# Fitting a nanobody to phosphinothricin N-acetyltransferase

The surface this nanobody covers is mostly helical, with a little strand and loop alongside. It belongs to phosphinothricin N-acetyltransferase from Enterobacteriaceae, and the sequence shown may be one domain of that enzyme.

Target sequence: MGKALLRYVIAWAETHGYRQLIAIVGDSNNEGSLKVHQQVGFTEIGALKDIGFKHGRWLDTVLLQRNLGEGNSTIPSDSGLVL

Starting nanobody: QVQLVESGGGLVQPGGSLRLSCAASGSIGSLDIMGWYRQAPGEQRESVASMFSNGATFYADSVKGRFTISRDNAKNTVALQMNSLKPEDTAVYYCHALLVGRDGDRNYWGQGTQVTVSS

The predicted pose of the binder on its target:
């Protein structure tokens, strides 16, 4: 996923009232994708070890998370996704 | 530091039109979102319209078909054309901008401009 697309998704989710965003990178060896996620504020929170198999090797799935907007600093209101 | 300056509010009769404008100034790069929120007395601030730097737009359901957002990325300006105005559109309208960052997002707000739709 390119950096510009990831910035768009983050901005979209924030304007729609989401407080957290989870990203999933299905190949832990995809250093480019992991770096791009970090550059826009994701933090790796864990990996699901050896849950995929592709091109003759086992793959970990990496989970990343970032806050959106107010995150957990305020109590959620009745507003949620508004499309 | 980014500063947002709104203009174009005022008093208008139902069915009328207004155009709001907002300019961003300061040491800024490309803003990820520019747009408009509004707040009526006793209500929460709500999103009205937003435009992303890639040209994508979002509108609240209550304004779709009546309001049109436009943006000039080179000038860091955004405008809101408001047609077919209704009394329920009466609110303070705030210019909003968002910059996505590594250490969190930066939200910028204008001081607001009053729009009043009344007979």
């Amino acid at each position: 996923m390119g950096k510009a697309l990831l910035r768009y998704v983050i901005a979209w989710a924030e304007t729609h009232g989401y407080r957290q965003l989870i990203a999933i990178v299905g190949d832990s060896n995809n250093e480019g994708s992991l770096k791009v996620h970090q550059q826009v504020g994701f933090t790796e929170i864990g990996a699901l070890k050896d849950i995929g198999f592709k091109h003759g090797r086992w793959l970990d799935t990496v989970l990343l998370q970032r806050n959106l907007g107010e995150g957990n600093s305020t109590i959620p209101s009745d507003s949620g996704l508004v499309l | 530091q980014v500063q947002l300056v709104e203009s174009g509010g005022g008093l208008v009769q139902p069915g009328g039109s207004l155009r709001l404008s907002c300019a961003a100034s300061g040491s800024i790069g490309s803003l990820d979102i520019m747009g408009w929120y509004r707040q009526a007395p006793g209500e929460q601030r709500e999103s009205v319209a937003s435009m992303f730097s890639n040209g994508a737009t979002f509108y609240a359901d209550s304004v779709k078909g009546r309001f049109t957002i436009s943006r000039d990325n080179a000038k860091n300006t955004v405008a809101l054309q408001m047609n077919s105005l209704k009394p329920e559109d009466t609110a303070v309208y705030y210019c909003h901008a968002l910059l996505v960052g590594r250490d969190g997002d930066r939200n910028y707000w204008g001081q607001g401009t009053q729009v009043t739709v009344s007979s």

All structures and binding outcomes here are computer predictions, with nothing measured in an experiment. Residues are numbered sequentially along each chain, not by an antibody scheme. Every mutation lies in one of the nanobody's binding loops, CDR1, CDR2 or CDR3, and each variant is built on the best design so far.

## Variant 1

Q: The starting design has no reliable placement on the target. What do F58Y in CDR2 and D105T in CDR3 do?

A: Predicted binding is about unchanged, so the starting design stays. Adding a hydroxyl at 58 and removing a negative charge at 105 leaves the placement uncertain.

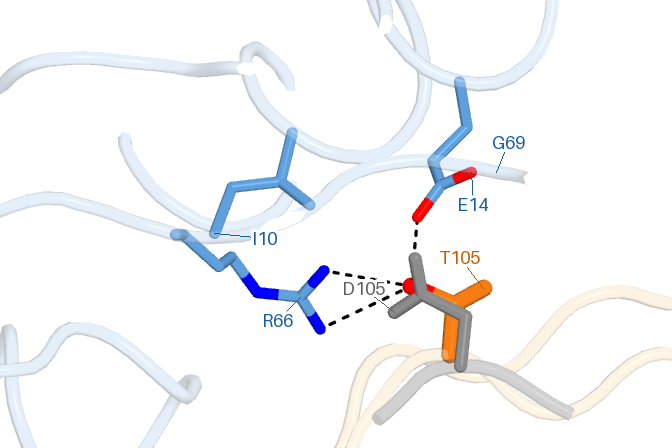
D105T, with the old side chain in gray, the new one in orange and target I10, E14, R66 and G69 in blue. In every panel, a dashed line is a polar contact in that particular model; the text follows the consensus of the predictions, so the two can differ.

## Variant 2

Q: What follows from I33L in CDR1, with L98H and G101Q in CDR3?

A: The predicted effect is negative. The mutations reshape one hydrophobic side chain and introduce two polar ones, but neither design docks clearly enough for contacts to explain the result.

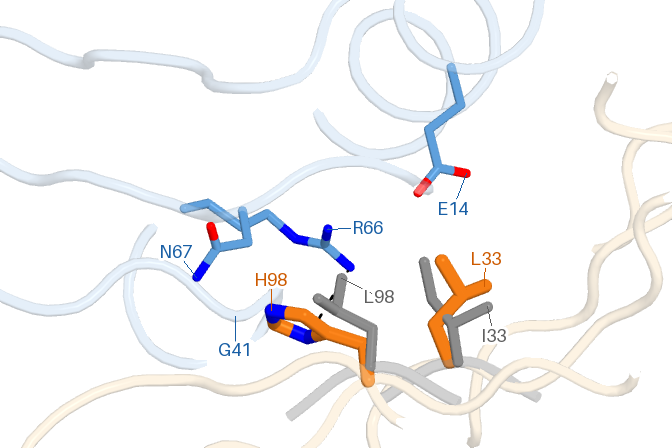
L98H and I33L near target E14, G41, R66 and N67, with the old binder overlaid on the new pose.

## Variant 3

Q: D32G in CDR1, F52Y in CDR2 and R102Y in CDR3 remove two charges and add two tyrosines. How does the design respond?

A: This combination is predicted to weaken binding and is dropped. Without a dependable model of the complex, the cause is unknown.

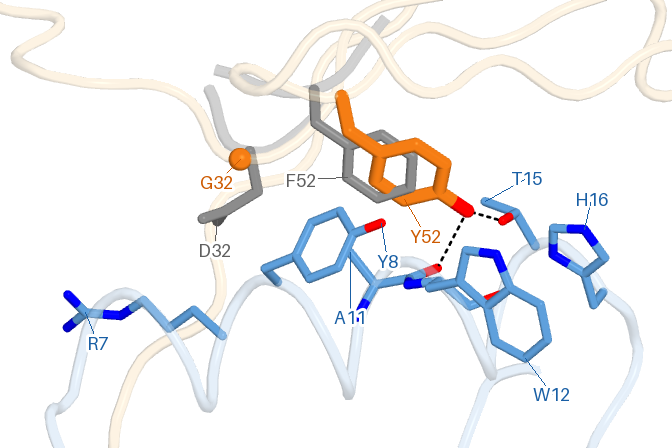
F52Y and D32G beside target R7, Y8, A11 and W12.

## Variant 4

Q: What happens when V100W and G104Q add bulk to CDR3?

A: Against the starting design, the predicted effect is negative. The nanobody still has no settled position from which to read a reason.

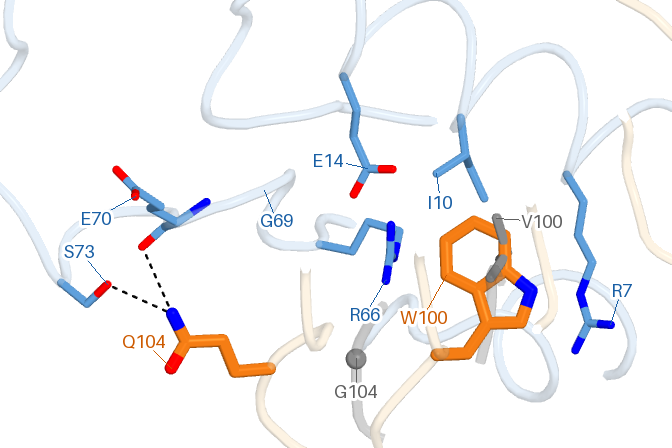
V100W and G104Q with target R7, I10, E14 and R66.

## Variant 5

Q: What if F58N and D105N put asparagine into both CDR2 and CDR3?

A: The pair is predicted to strengthen binding and becomes the best design so far. The nanobody now has a defined placement, in which N105 lies against target E14 and hydrogen bonds to both E14 and R66. N58 makes no consistent contact.

An amide can donate and accept hydrogen bonds, which plausibly suits a spot between an acid and a base. That points to N105, although the two mutations are not tested separately.

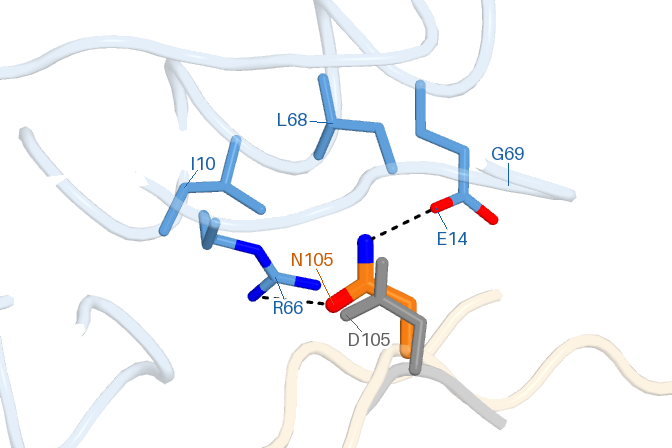
D105N among target I10, E14, R66 and L68.

## Variant 6

Q: In CDR2, N54 rests on target Y8. In CDR3, L98 sits against target A11 and E14, while N105 links E14 and R66. What do N54D, L98I and N105K do?

A: They are predicted to weaken binding greatly, and the defined placement is lost. Lysine cannot accept a hydrogen bond and may repel target R66, though the new charge at 54 or the altered branching at 98 could also contribute.

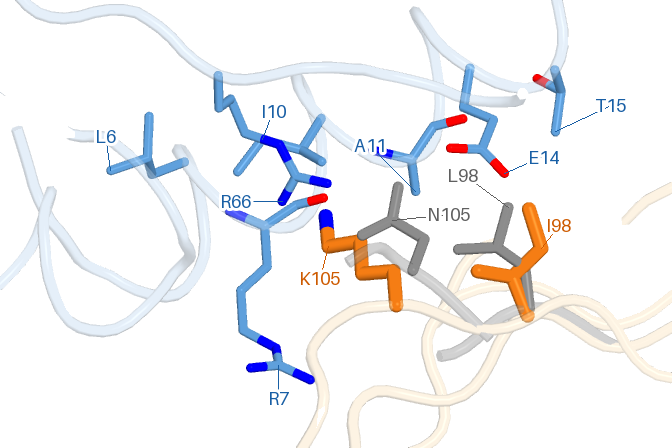
N105K and L98I, overlaid on the earlier design's pose, near target A11, E14 and R66.

## Variant 7

Q: I33 lies against target A11 and T15, while G101 only grazes target V40, G41 and R66. How do I33L and G101R fare?

A: The predicted effect is strongly negative, with no reliable docking. Leucine branches farther from the backbone than isoleucine and may fit this helix face less well, but I33L is never tested alone.

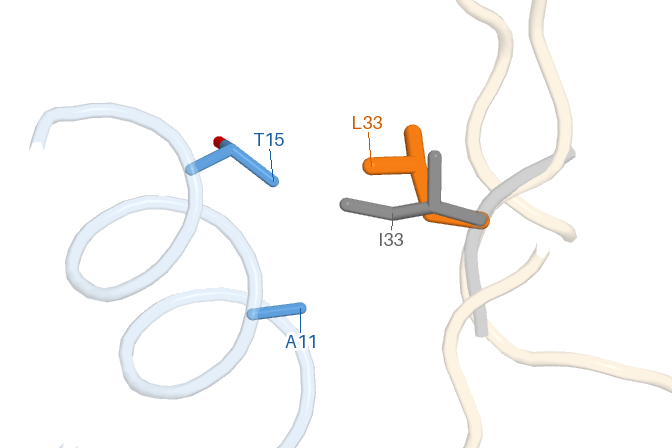
I33L, overlaid on the earlier design's pose, beside target A11 and T15.

## Variant 8

Q: R102 skims the target from Q38 to G41, and N105 hydrogen bonds to target E14 and R66. What comes of R102P with N105D?

A: Together they are predicted to weaken binding. P102 skims the same stretch, and D105 forms a salt bridge with R66 but puts its negative charge close to E14. The nanobody's G101 gains a backbone hydrogen bond to R66, while I33 loses touch with target T15. Repulsion from E14 may outweigh the new bonds, and proline may also constrain the loop.

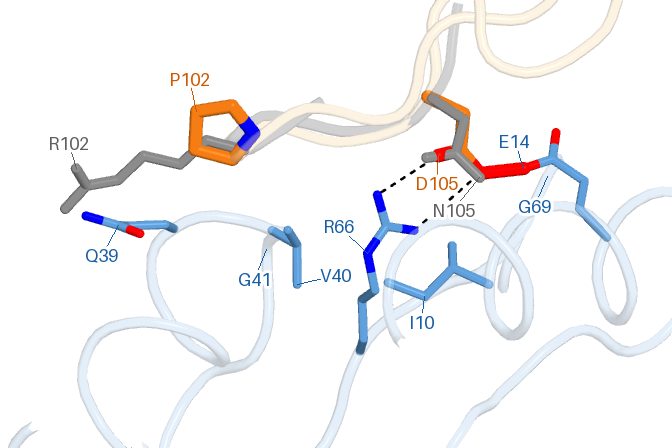
N105D and R102P with target E14, Q39, V40, G41 and R66.

## Variant 9

Q: A56 in CDR2 contacts target Y8, whereas G101 and R102 only brush the region around target V40 and G41. What is the effect of A56V, G101R and R102A?

A: The predicted effect is positive, and all three are carried forward. V56 stays on Y8, R101 hydrogen bonds to target R66 through its backbone, and A102 makes only light contact.

A larger hydrophobic group against Y8, or a better-seated CDR3, could explain the gain. Since G101R is tolerated here, I33L becomes the likelier source of the loss in variant 7.

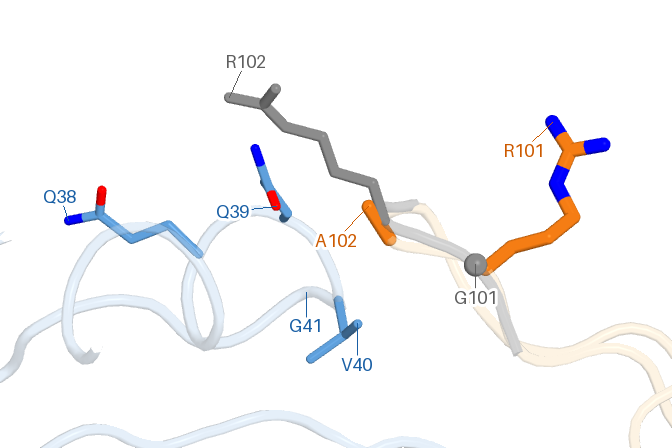
R102A and G101R next to target Q38, Q39, V40 and G41.

## Variant 10

Q: N54 touches target Y8, L98 rests on target A11 and E14, and L99 just reaches target R7. What do N54S, L98H and L99M change?

A: They are predicted to weaken binding sharply, leaving the complex poorly defined. A polar histidine ring may sit badly where leucine meets A11, but its share cannot be separated from the other mutations.

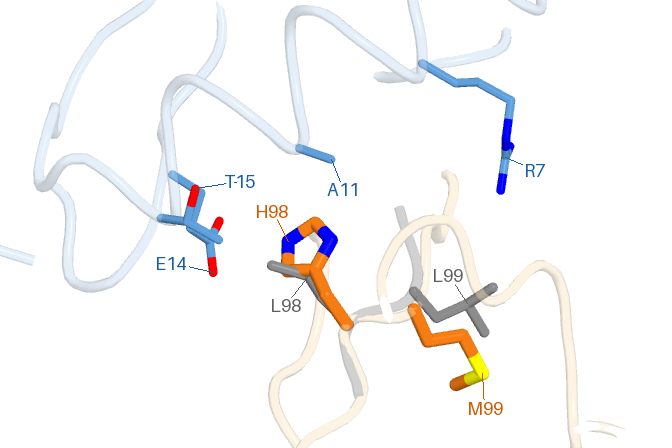
L98H and L99M, overlaid on the earlier design's pose, with target R7, A11, E14 and T15.

## Variant 11

Q: A102 sits loosely by target Q38 to G41, and N105 bridges target E14 and R66. What about A102P with N105G?

A: The predicted effect is large and negative, and the placement becomes uncertain. Glycine has no side chain to make the bridging hydrogen bonds, a likely cause, though both mutations also change the shapes CDR3 can adopt.

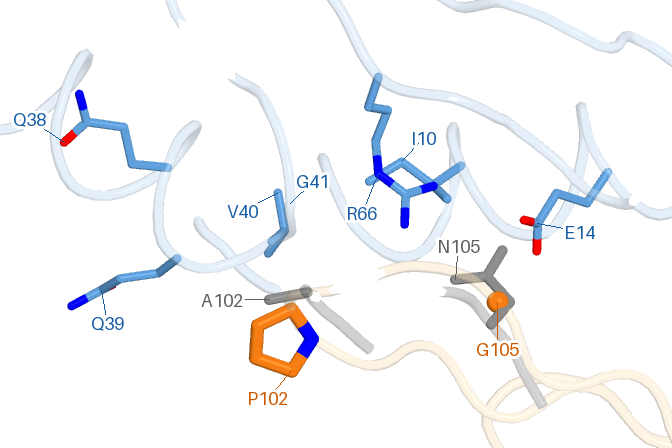
N105G and A102P near target E14, V40, G41 and R66.

## Variant 12

Q: N58 has no lasting partner, and N107 in CDR3 hydrogen bonds to target E14. How do N58E and N107H compare?

A: This variant is predicted to strengthen binding and takes over as the best design so far. E58 hydrogen bonds to target W12, while H107 keeps the bond to E14 and also lies against it. Glutamate's extra length probably helps it reach the tryptophan's ring NH, and histidine offers more contact surface than asparagine. Either or both may account for the gain.

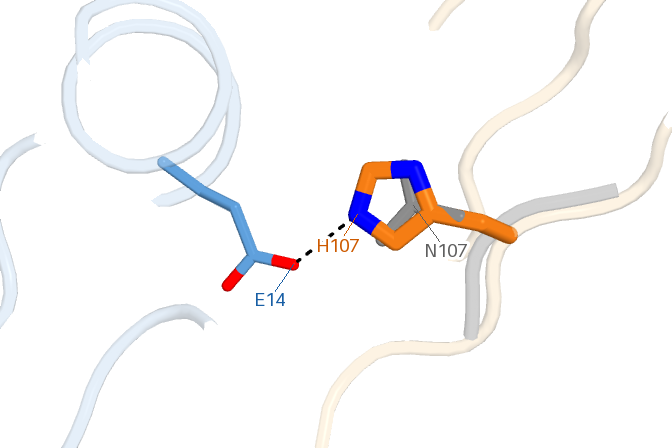
N107H beside target E14.

## Variant 13

Q: D32 forms a salt bridge with target R7, and L98 covers target A11 and E14. What results from D32V and L98S?

A: These mutations are predicted to weaken binding severely. V32 settles against R7 and A11 without the charge pairing, and S98 makes no stable contact. The nanobody's V100 trades its backbone hydrogen bond to R7 for simple packing, and I33 leaves target T15. The added packing seems a poor substitute for the polar bonds to R7.

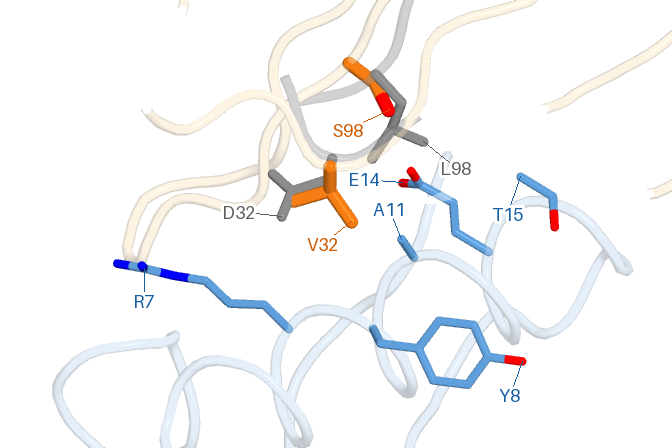
D32V and L98S with target R7, Y8, A11, E14 and T15.

## Variant 14

Q: A102 now rests on target V40, and N105 still bonds to target E14 and R66. What if they are replaced through A102Y and N105P?

A: The predicted effect is strongly negative. P105 touches E14 but makes neither hydrogen bond, Y102 only grazes the target, and the nanobody's R101 loses its backbone bond to R66. The loss of this polar network is the likeliest explanation.

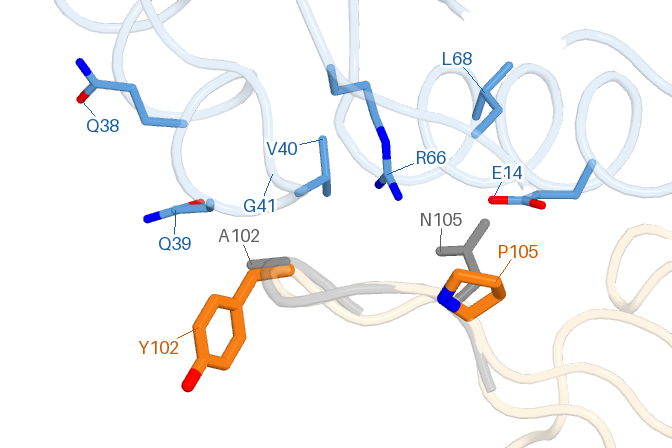
N105P and A102Y near target E14, Q39, V40, G41 and R66.

## Variant 15

Q: L98 contacts target A11 and E14, while L99 hardly meets target R7. What happens when L98A and L99F shift bulk from one position to the next?

A: The shift is predicted to weaken binding. A98 has no steady hold on the target, F99 remains marginal, and the nanobody's I33 loses both A11 and T15. This suggests that L98 helps seat I33 as well as making its own contacts.

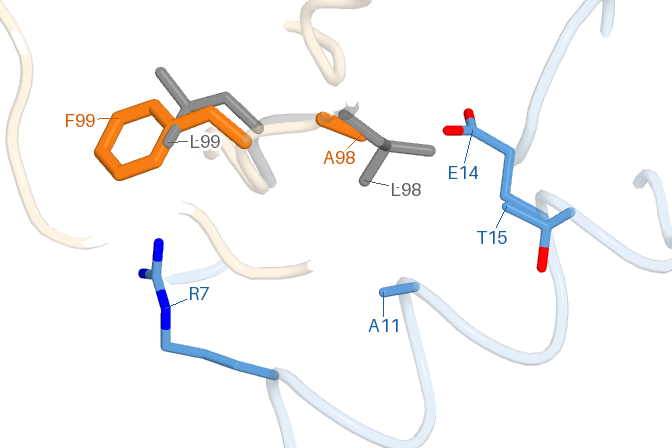
L98A and L99F alongside target R7, A11, E14 and T15.

## Variant 16

Q: The R101 backbone bonds to target R66, and N105 bonds to both R66 and E14. How does the interface take two acids, R101D and N105D?

A: The predicted effect is negative. D101 preserves the backbone bond, while D105 again pairs with R66 at the cost of approaching the like charge of E14. The parallel with variant 8 supports repulsion as the reason, although reversing the charge at 101 may matter too.

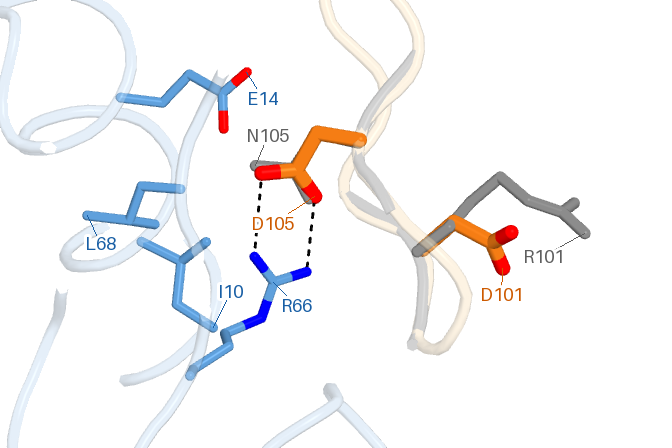
N105D and R101D among target I10, E14, R66 and L68.

## Variant 17

Q: N54 now only brushes target Y8, V56 lies against that ring, and A102 meets target V40. What do N54F, V56A and A102D bring?

A: The set is predicted to weaken binding. F54 reaches target A4, and A56 and D102 keep the existing partners, so the contacts offer no clear explanation. A charge beside hydrophobic V40, or less surface against Y8, might be responsible.

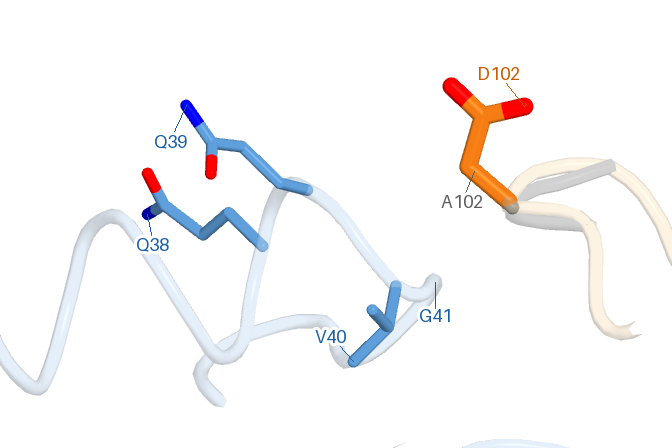
A102D beside target Q38, Q39, V40 and G41.

## Variant 18

Q: F52 nestles against target Y8, A11 and W12, and L98 against A11 and E14. Where do F52H and L98G lead?

A: Predicted binding stays about level, and the best design so far is retained. H52 keeps the same partners, G98 makes no regular contact, and I33 loses target A11 and T15. Elsewhere, the nanobody's V100 gains contact with target R7, and its H107 and W109 with target L83. These gains may offset the losses, so leucine at 98 appears useful but not indispensable.

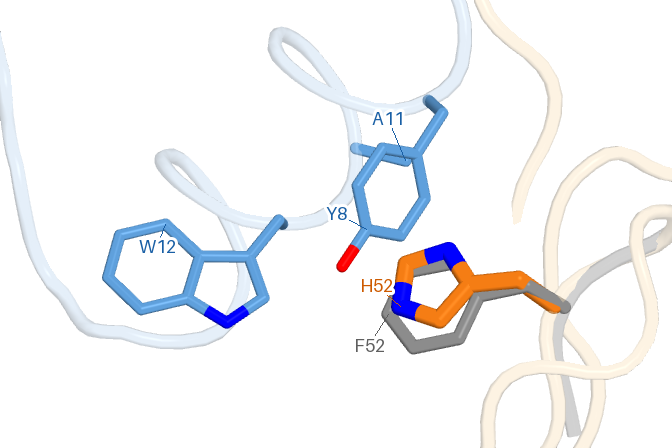
F52H with target Y8, A11 and W12.

## The best design and what this target favors

Variant 12 is the overall best, differing from the start by A56V, F58E, G101R, R102A, D105N and N107H. It is predicted to bind far better than the starting design, with moderate confidence in the modelled interface.

Final nanobody: QVQLVESGGGLVQPGGSLRLSCAASGSIGSLDIMGWYRQAPGEQRESVASMFSNGVTEYADSVKGRFTISRDNAKNTVALQMNSLKPEDTAVYYCHALLVRADGNRHYWGQGTQVTVSS

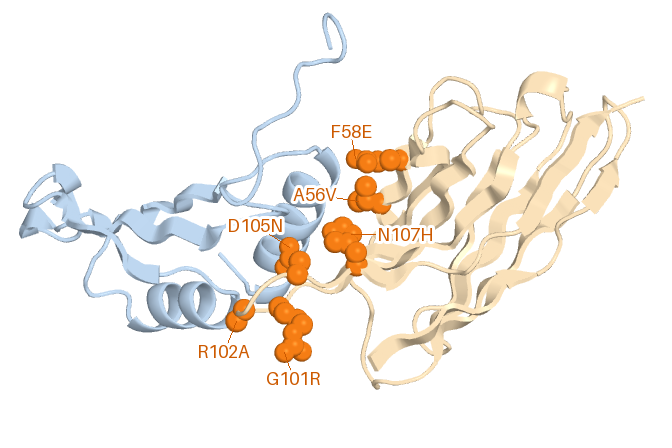
The whole final complex, with the target in pale blue, the nanobody in pale orange and the side chains that differ from the start as orange spheres.

Along the target helix from R7 to T15, the predictions favor hydrophobic cover. Nanobody I33 meets A11 and T15, a ring at 52 meets Y8, A11 and W12, V56 meets Y8, L98 meets A11 and E14, and V100 meets I10 and A11. Polar partners complete this patch: an acid at 32 and the backbone at 100 for target R7, and glutamate at 58 for target W12.

Around target E14 and R66, the predictions favor a neutral amide at nanobody position 105 that bonds to both, supported by histidine at 107 and a backbone bond from 101. A small alanine at 102 is enough to contact target V40.

They disfavor designs that put a charge at 105, remove its hydrogen bonds, give up the acid at 32 or swap I33 for leucine, and most designs that replace L98. Because every variant combines mutations, each of these single-position preferences remains an inference.